# A minibinder against a toxin from Skermanella aerolata

Our target is a toxin from Skermanella aerolata, or possibly one domain of it: MRYTWDPKKDASNRRDHKMGLAEGIPAYEDPDAFEILDGRMKYPEERWVTYGKIPQGTVLTVVWTELEPDLIKLISVWKANRNEQKRYYLRQP

We start from this 67-residue minibinder: MTKKEIKHAFKKIKRGLQRILLLLKRKRGEAKKKNQNTSKLDELIRIVEYYLEKFSDEFMERIVAIV

Structure prediction before any mutation:
């Protein structure tokens, strides 16, 4: 699996969420991650939300899109709030 | 096939079902805006929602337990 991102989005993510987009990769790769296709807005490309746990035990929210079967574009990453953690642990949207 | 590979296969199936469901729901919304009958779309949406529910974490774990 290959990963890419917009460097401007990575910079804004570091500013807004105190973490880089690449820090979301372990959460995306969590075998027990809970994933939702975000259909609430019409984006130019489809957007997925993954709630996944990193090795440190923190649940992250990862927004991404598939560019190719083996290429994922990371869009946003942040530490999951209480409701987002519930989605991960309860396996519910 | 490993436990990780089975879990990954379930993710891929669920991703496909979610993509189809979103397409169908958007087509239904467009048909409603045009005052068109949605009965066939409603049926297809119910079918996809049924299978998305059946590919549950519980079902996945039962398969993983065999490995």
């Amino acid at each position: 699996m290959r990963y890419t991102w917009d460097p401007k989005k990575d910079a804004s993510n570091r500013r807004d969420h105190k973490m880089g987009l690449a820090e979301g990769i372990p959460a995306y790769e969590d075998p027990d991650a809970f994933e939702i296709l975000d259909g609430r807005m019409k984006y130019p490309e489809e957007r997925w939300v993954t709630y996944g746990k990193i090795p440190q035990g923190t649940v992250l929210t990862v927004v991404w899109t598939e560019l190719e079967p083996d290429l994922i574009k990371l869009i946003s990453v942040w530490k999951a709030n209480r409701n987002e953690q519930k989605r991960y642990y309860l396996r519910q949207p | 096939m490993t436990k990780k590979e089975i879990k990954h296969a379930f993710k891929k199936i669920k991703r496909g079902l979610q993509r189809i469901l979103l397409l169908l729901k958007r087509k239904r919304g467009e048909a409603k805006k045009k005052n068109q009958n949605t009965s066939k779309l409603d049926e297809l949406i119910r079918i996809v929602e049924y299978y998305l529910e059946k590919f549950s974490d519980e079902f996945m774990e039962r398969i993983v337990a065999i490995v």

Every structure and binding outcome here comes from prediction, and none has been measured.

## Helix 1 along the target's strands

We begin with R15K in the binder's first helix, and computed binding goes down sharply. In the parent sequence, our best design so far, R15 hydrogen-bonds to target Y28, forms a salt bridge with E35 and rests against W48 and W64. With lysine, the binder has no reliable placement. The charge is unchanged, so the site probably favors arginine's broad, flat tip.

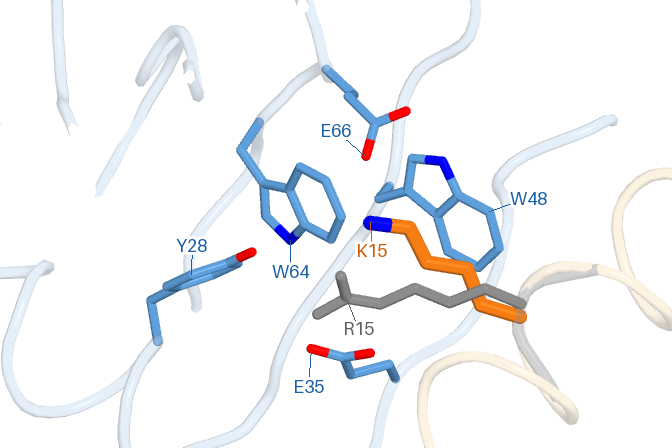
R15K overlaid on the parent's pose near target Y28, E35, W48 and W64, with the old side chain gray, the new one orange and target residues blue. Here and below, any dashes link polar atoms that lie close in one sampled model; some don't hold up in repeat predictions, and the text doesn't count them.

Next comes Q18R, which scores far below the parent sequence. Binder Q18 hydrogen-bonds to the backbone of target E35 and L37 and nestles among I36, L37 and W48. The variant yields no trustworthy complex, perhaps because arginine is too large to sit so close to the strand.

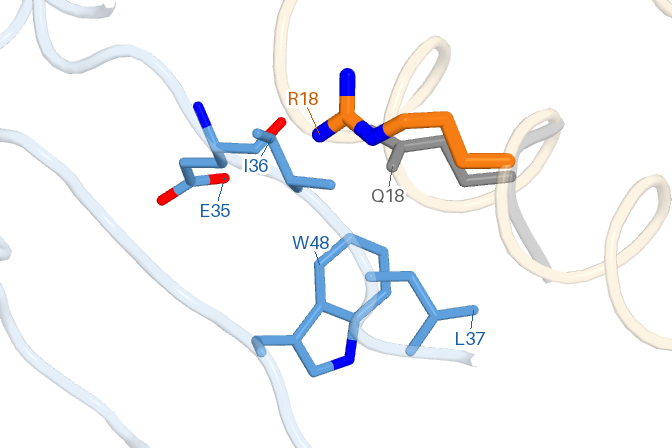
Q18R overlaid on the parent's pose, with target E35, I36, L37 and W48.

A turn farther along we try L22T, and predicted affinity falls. Leucine covers target L37 and G39, whereas threonine reaches only L37, and binder R26 loses its hydrogen bond to the backbone of target M41. The shorter, more polar side chain seems to fit this patch less well.

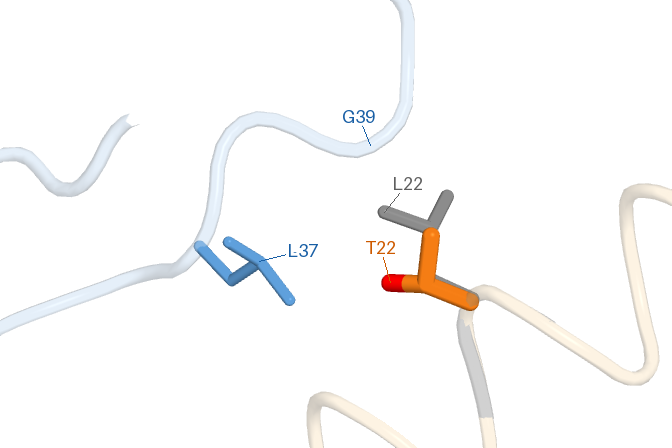
L22T beside target L37 and G39.

What about R26K? This substitution is predicted to be neutral, so we keep the parent. Lysine gives up the bond to the target's M41 backbone and finds no lasting partner, which suggests that the bond contributes little.

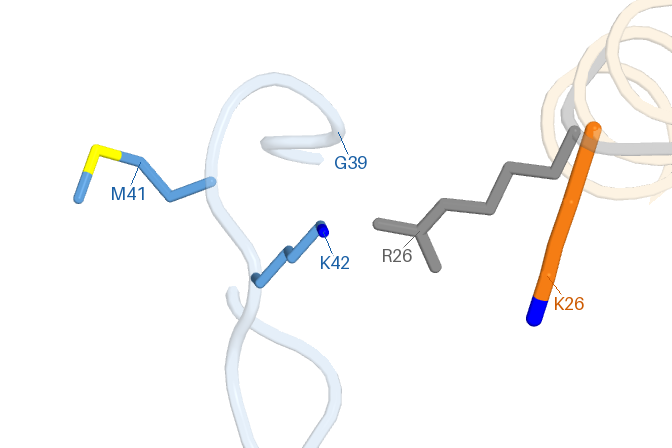
R26K with target G39, M41 and K42.

Back at position 15, R15Y is expected to reduce affinity greatly. No convincing bound arrangement emerges. An aromatic ring might seem suited to target W48 and W64, but tyrosine is rigid and cannot form arginine's salt bridge with target E35, and either difference could matter.

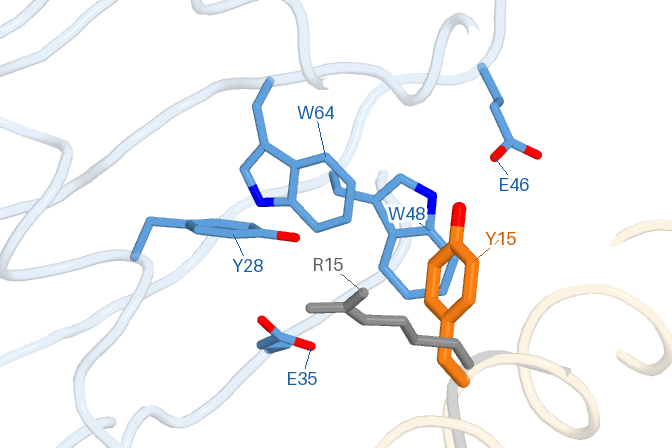
R15Y superimposed on the parent's pose, among target Y28, E35, E46, W48 and W64.

## Helix 1 from the target's P31 loop to E46

With K11I, computed binding drops steeply. Binder K11 lies against target P31 and donates a hydrogen bond to the backbone of D30, while the isoleucine variant cannot be placed with confidence. A branched hydrocarbon presumably lacks both the reach and the polar tip for this loop.

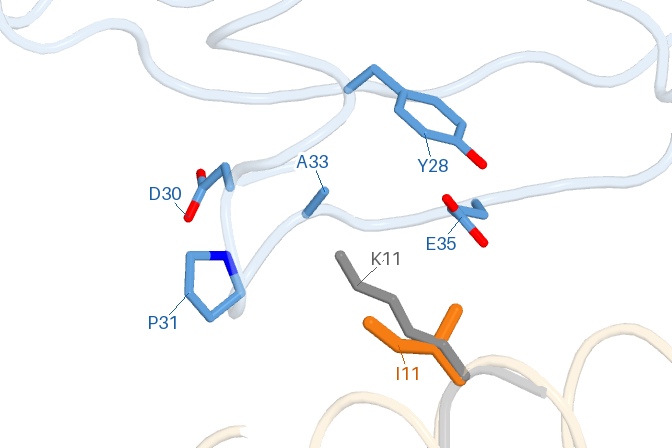
K11I overlaid on the parent's pose, near target Y28, D30, P31 and E35.

The next step, Q18F, is predicted to be strongly deleterious. Glutamine's close fit along target E35 to L37 gives way to an uncertain binding mode. As with arginine, bulk is a plausible cause.

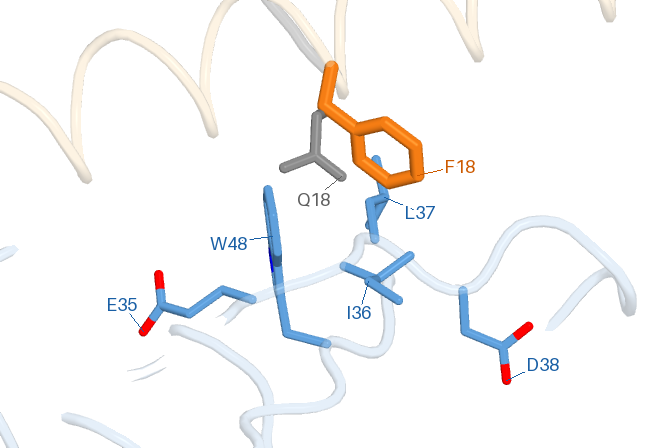
Q18F superimposed on the parent's pose, alongside target E35 to D38 and W48.

L22F scores below the parent sequence. The ring still touches target L37 and G39 and extends to M41, but binder Q18 loses its packing against L37, and binder R26 now leans on M41 without hydrogen-bonding to it. The larger side chain may disturb its neighbors' fit. Taken with threonine, this suggests that leucine is close to the preferred size.

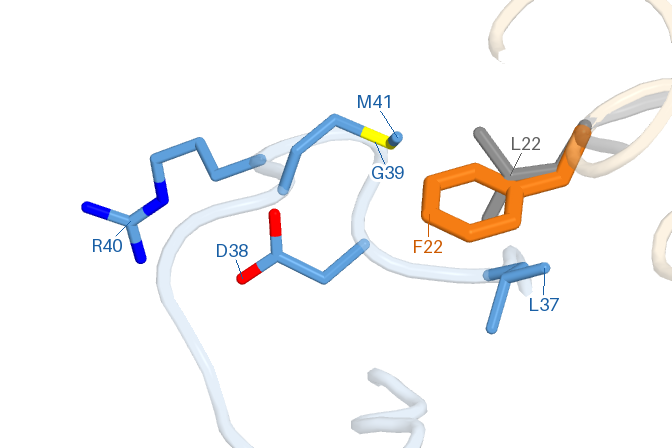
L22F along the target stretch from L37 to M41.

When we remove a side chain with K11G, predicted affinity falls a long way. Glycine has nothing to replace lysine's contacts with target D30 and P31, and the binder's position becomes uncertain. Glycine can also weaken a helix, but the similar result with isoleucine points toward the loss of lysine itself.

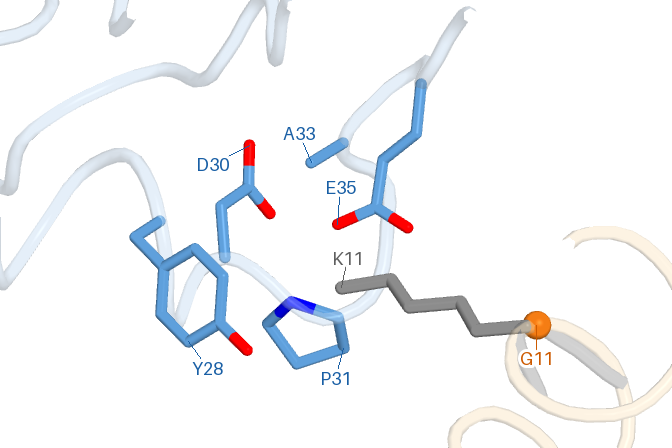
K11G overlaid on the parent's pose, with target Y28, D30, P31 and E35.

R19Y sends computed binding far down. Binder R19 forms salt bridges with target E46 and E66 and lies against L37, E46 and W48; tyrosine retains only the packing with L37 and E46. Although binder R15 gains contact with target Y28, binder Q18 loses its backbone hydrogen bonds and K11 leaves target P31. The charge pairing probably helps seat the whole helix.

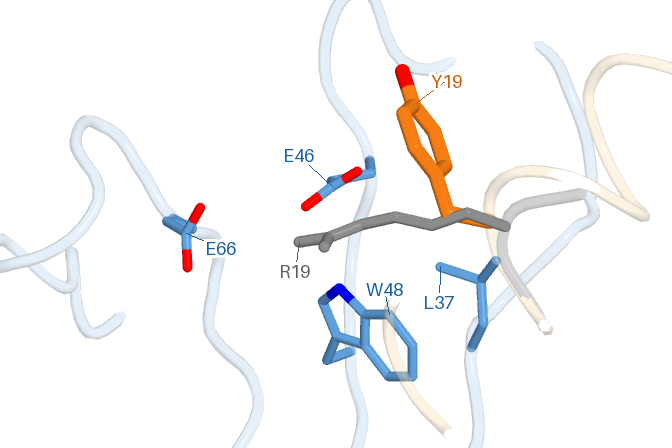
R19Y among target L37, E46, W48 and E66.

## Helix 2 near the target's D32

Still working from the starting sequence, we make M60K, and predicted affinity rises. Methionine has no persistent contact with the target, whereas lysine forms a salt bridge with target D32, and binder K7 now packs against D32 as well. The new pairing appears to outweigh having the positive target R91 nearby. We carry M60K forward in the parent sequence.

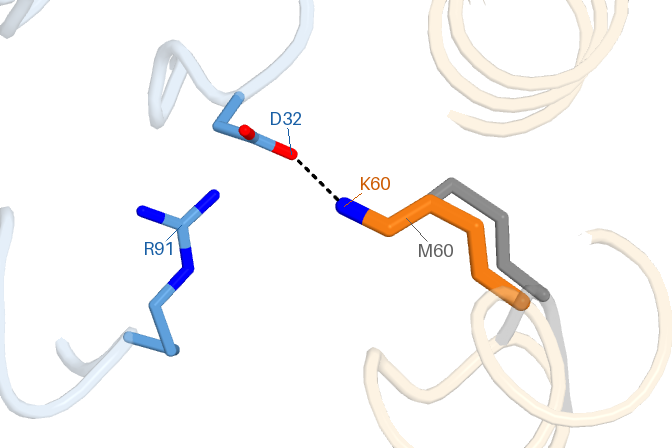
M60K with target D32 and R91.

## The middle of helix 1 and the target's W48

On this new parent, R15H is predicted to be highly deleterious. Histidine stays against target W48 and W64, but loses Y28 and replaces the E35 salt bridge with a hydrogen bond. Binder K11 shifts from the target's D30 backbone to Y28 and E35, while binder K4 and K7 lose packing with target P31 and D32. A short, mostly uncharged ring apparently cannot stand in for arginine.

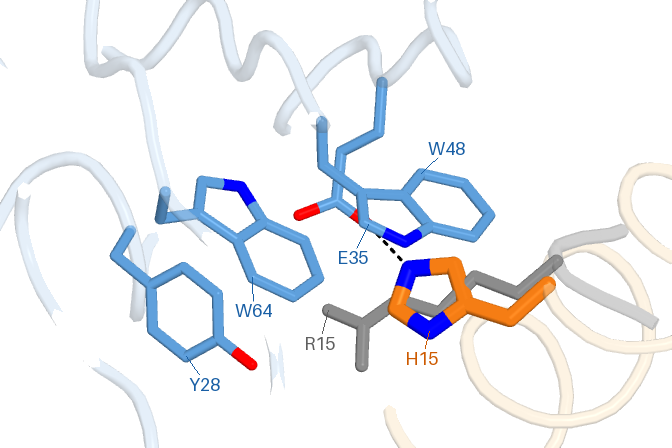
R15H among target Y28, E35, W48 and W64.

We repeat Q18F with K60 present, and it again scores far below its parent. Where glutamine bonds to the backbone of target E35 and L37, phenylalanine leaves no dependable complex. The gain on helix 2 does not compensate.

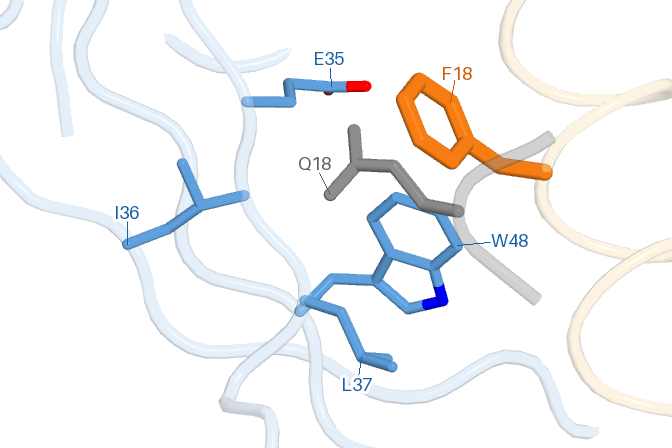
Q18F beside target E35, I36, L37 and W48.

## Helix 2 near the target's F34 and C-terminus

Now we try E53Y, and computed binding goes up. Glutamate makes no stable contact, while tyrosine lies against target F34 and P93. Binder Q18 also regains contact with target I36, and binder K14 comes near the like-charged target R91. The benefit could come from the new packing or from removing a negative charge near a largely acidic surface. E53Y joins M60K in the parent sequence.

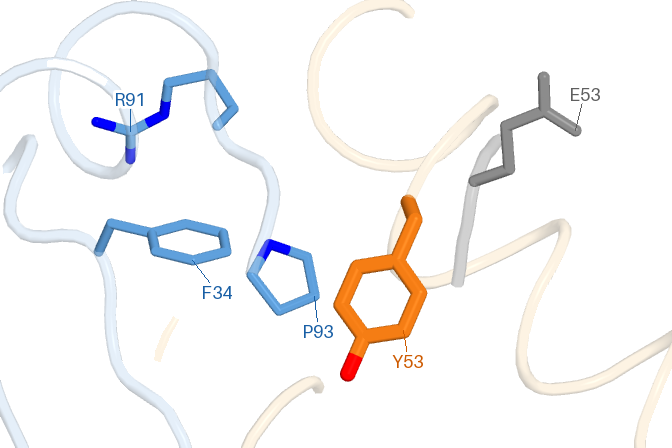
E53Y near target F34, R91 and P93, with the previous binder overlaid on the new pose.

Following it with Y53G leaves predicted affinity about the same. The packing against target F34 and P93 disappears, as does the close approach of binder K14 to target R91. So losing glutamate may matter more than gaining a ring, or the lost packing and the eased repulsion may cancel. We keep Y53.

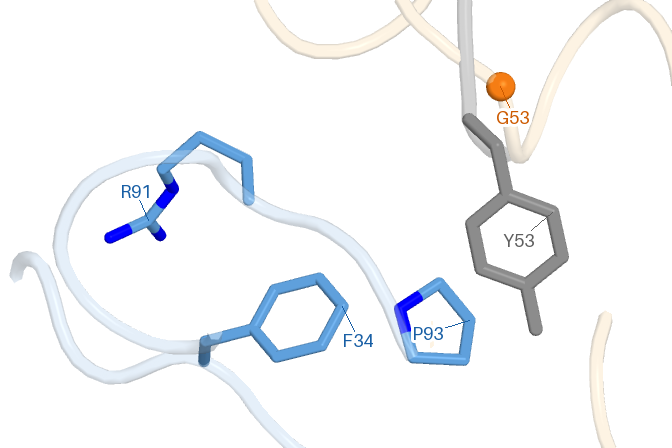
Y53G with target F34, R91 and P93.

## Both helices, at the target's tryptophans and tail

R15M is expected to reduce affinity severely. Methionine preserves the packing with target W48 and W64 but lacks the polar bonds to Y28 and E35. Binder K4, K7 and K11 also lose contacts along target Y28 to D32, although binder K12 gains a salt bridge with target E66. Covering the tryptophans seems insufficient on its own.

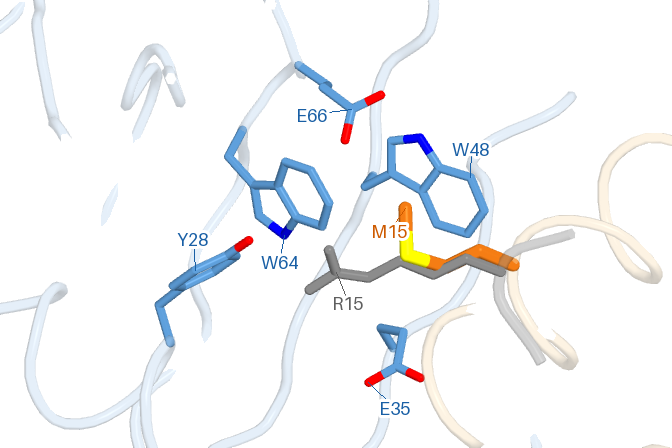
R15M among target Y28, E35, W48, W64 and E66.

On helix 2, K54R is predicted to be neutral and is not retained. Lysine only grazes target Q92, and arginine holds no lasting contact, though the backbone of binder Y53 gains a hydrogen bond to Q92. Position 54 looks peripheral.

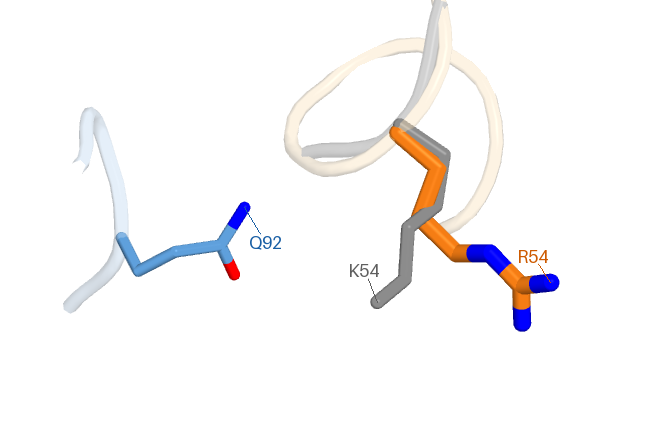
K54R near target Q92.

With Q18L, computed binding holds about level, and the parent stays. Leucine touches only target W48, giving up the backbone bonds to E35 and L37 and the packing with I36 and L37. Elsewhere, binder Y53 gains a backbone hydrogen bond to target Q92. The contacts do not readily explain this tolerance, but beside arginine and phenylalanine, it suggests that size matters more here than hydrogen bonding.

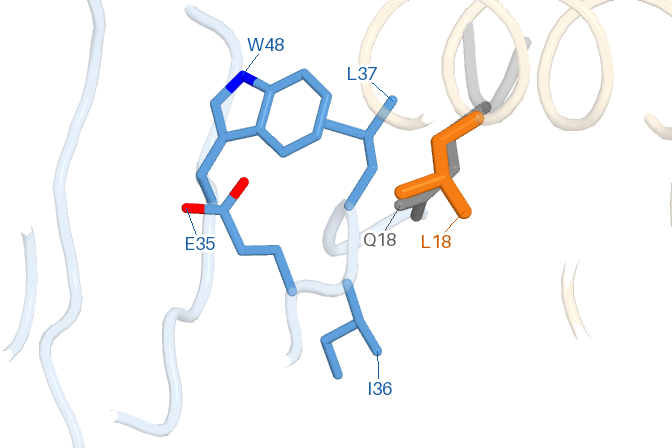
Q18L beside target E35, I36, L37 and W48.

## The interface as a whole

The best design carries E53Y and M60K, and its predicted binding is far better than that of the start, with a confidently modelled interface. Here is its sequence: MTKKEIKHAFKKIKRGLQRILLLLKRKRGEAKKKNQNTSKLDELIRIVEYYLYKFSDEFKERIVAIV

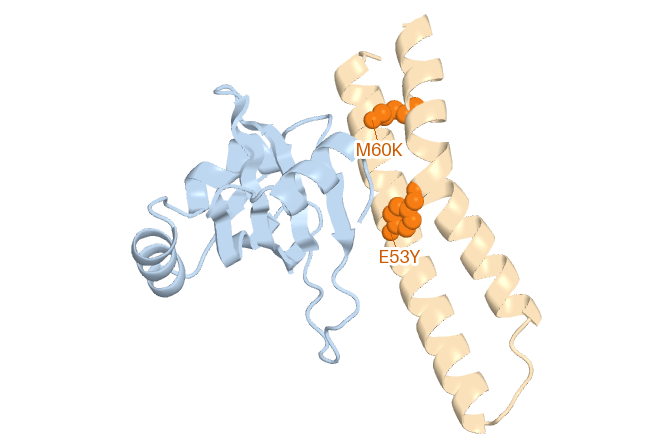
The final complex, with the target pale blue, the binder pale orange and the side chains from E53Y and M60K as orange spheres.

So what does this target want? The predictions favor a first helix carrying long, positive side chains: lysine at 11 for the target's backbone around D30, arginine at 15 for Y28, E35 and the tryptophans, and arginine at 19 for E46 and E66. Along the target's L37 strand they favor medium-sized residues, with glutamine or leucine at binder position 18 and leucine at 22.

On helix 2, they favor lysine at 60, although its salt bridge with target D32 does not persist in the final model, and either tyrosine or glycine over glutamate at 53. Binder positions 26 and 54 accept lysine or arginine. The changes to avoid, by these predictions, are bulky residues at 18, threonine or phenylalanine at 22, loss of the charged side chains at 11 and 19, and replacement of R15, even by lysine.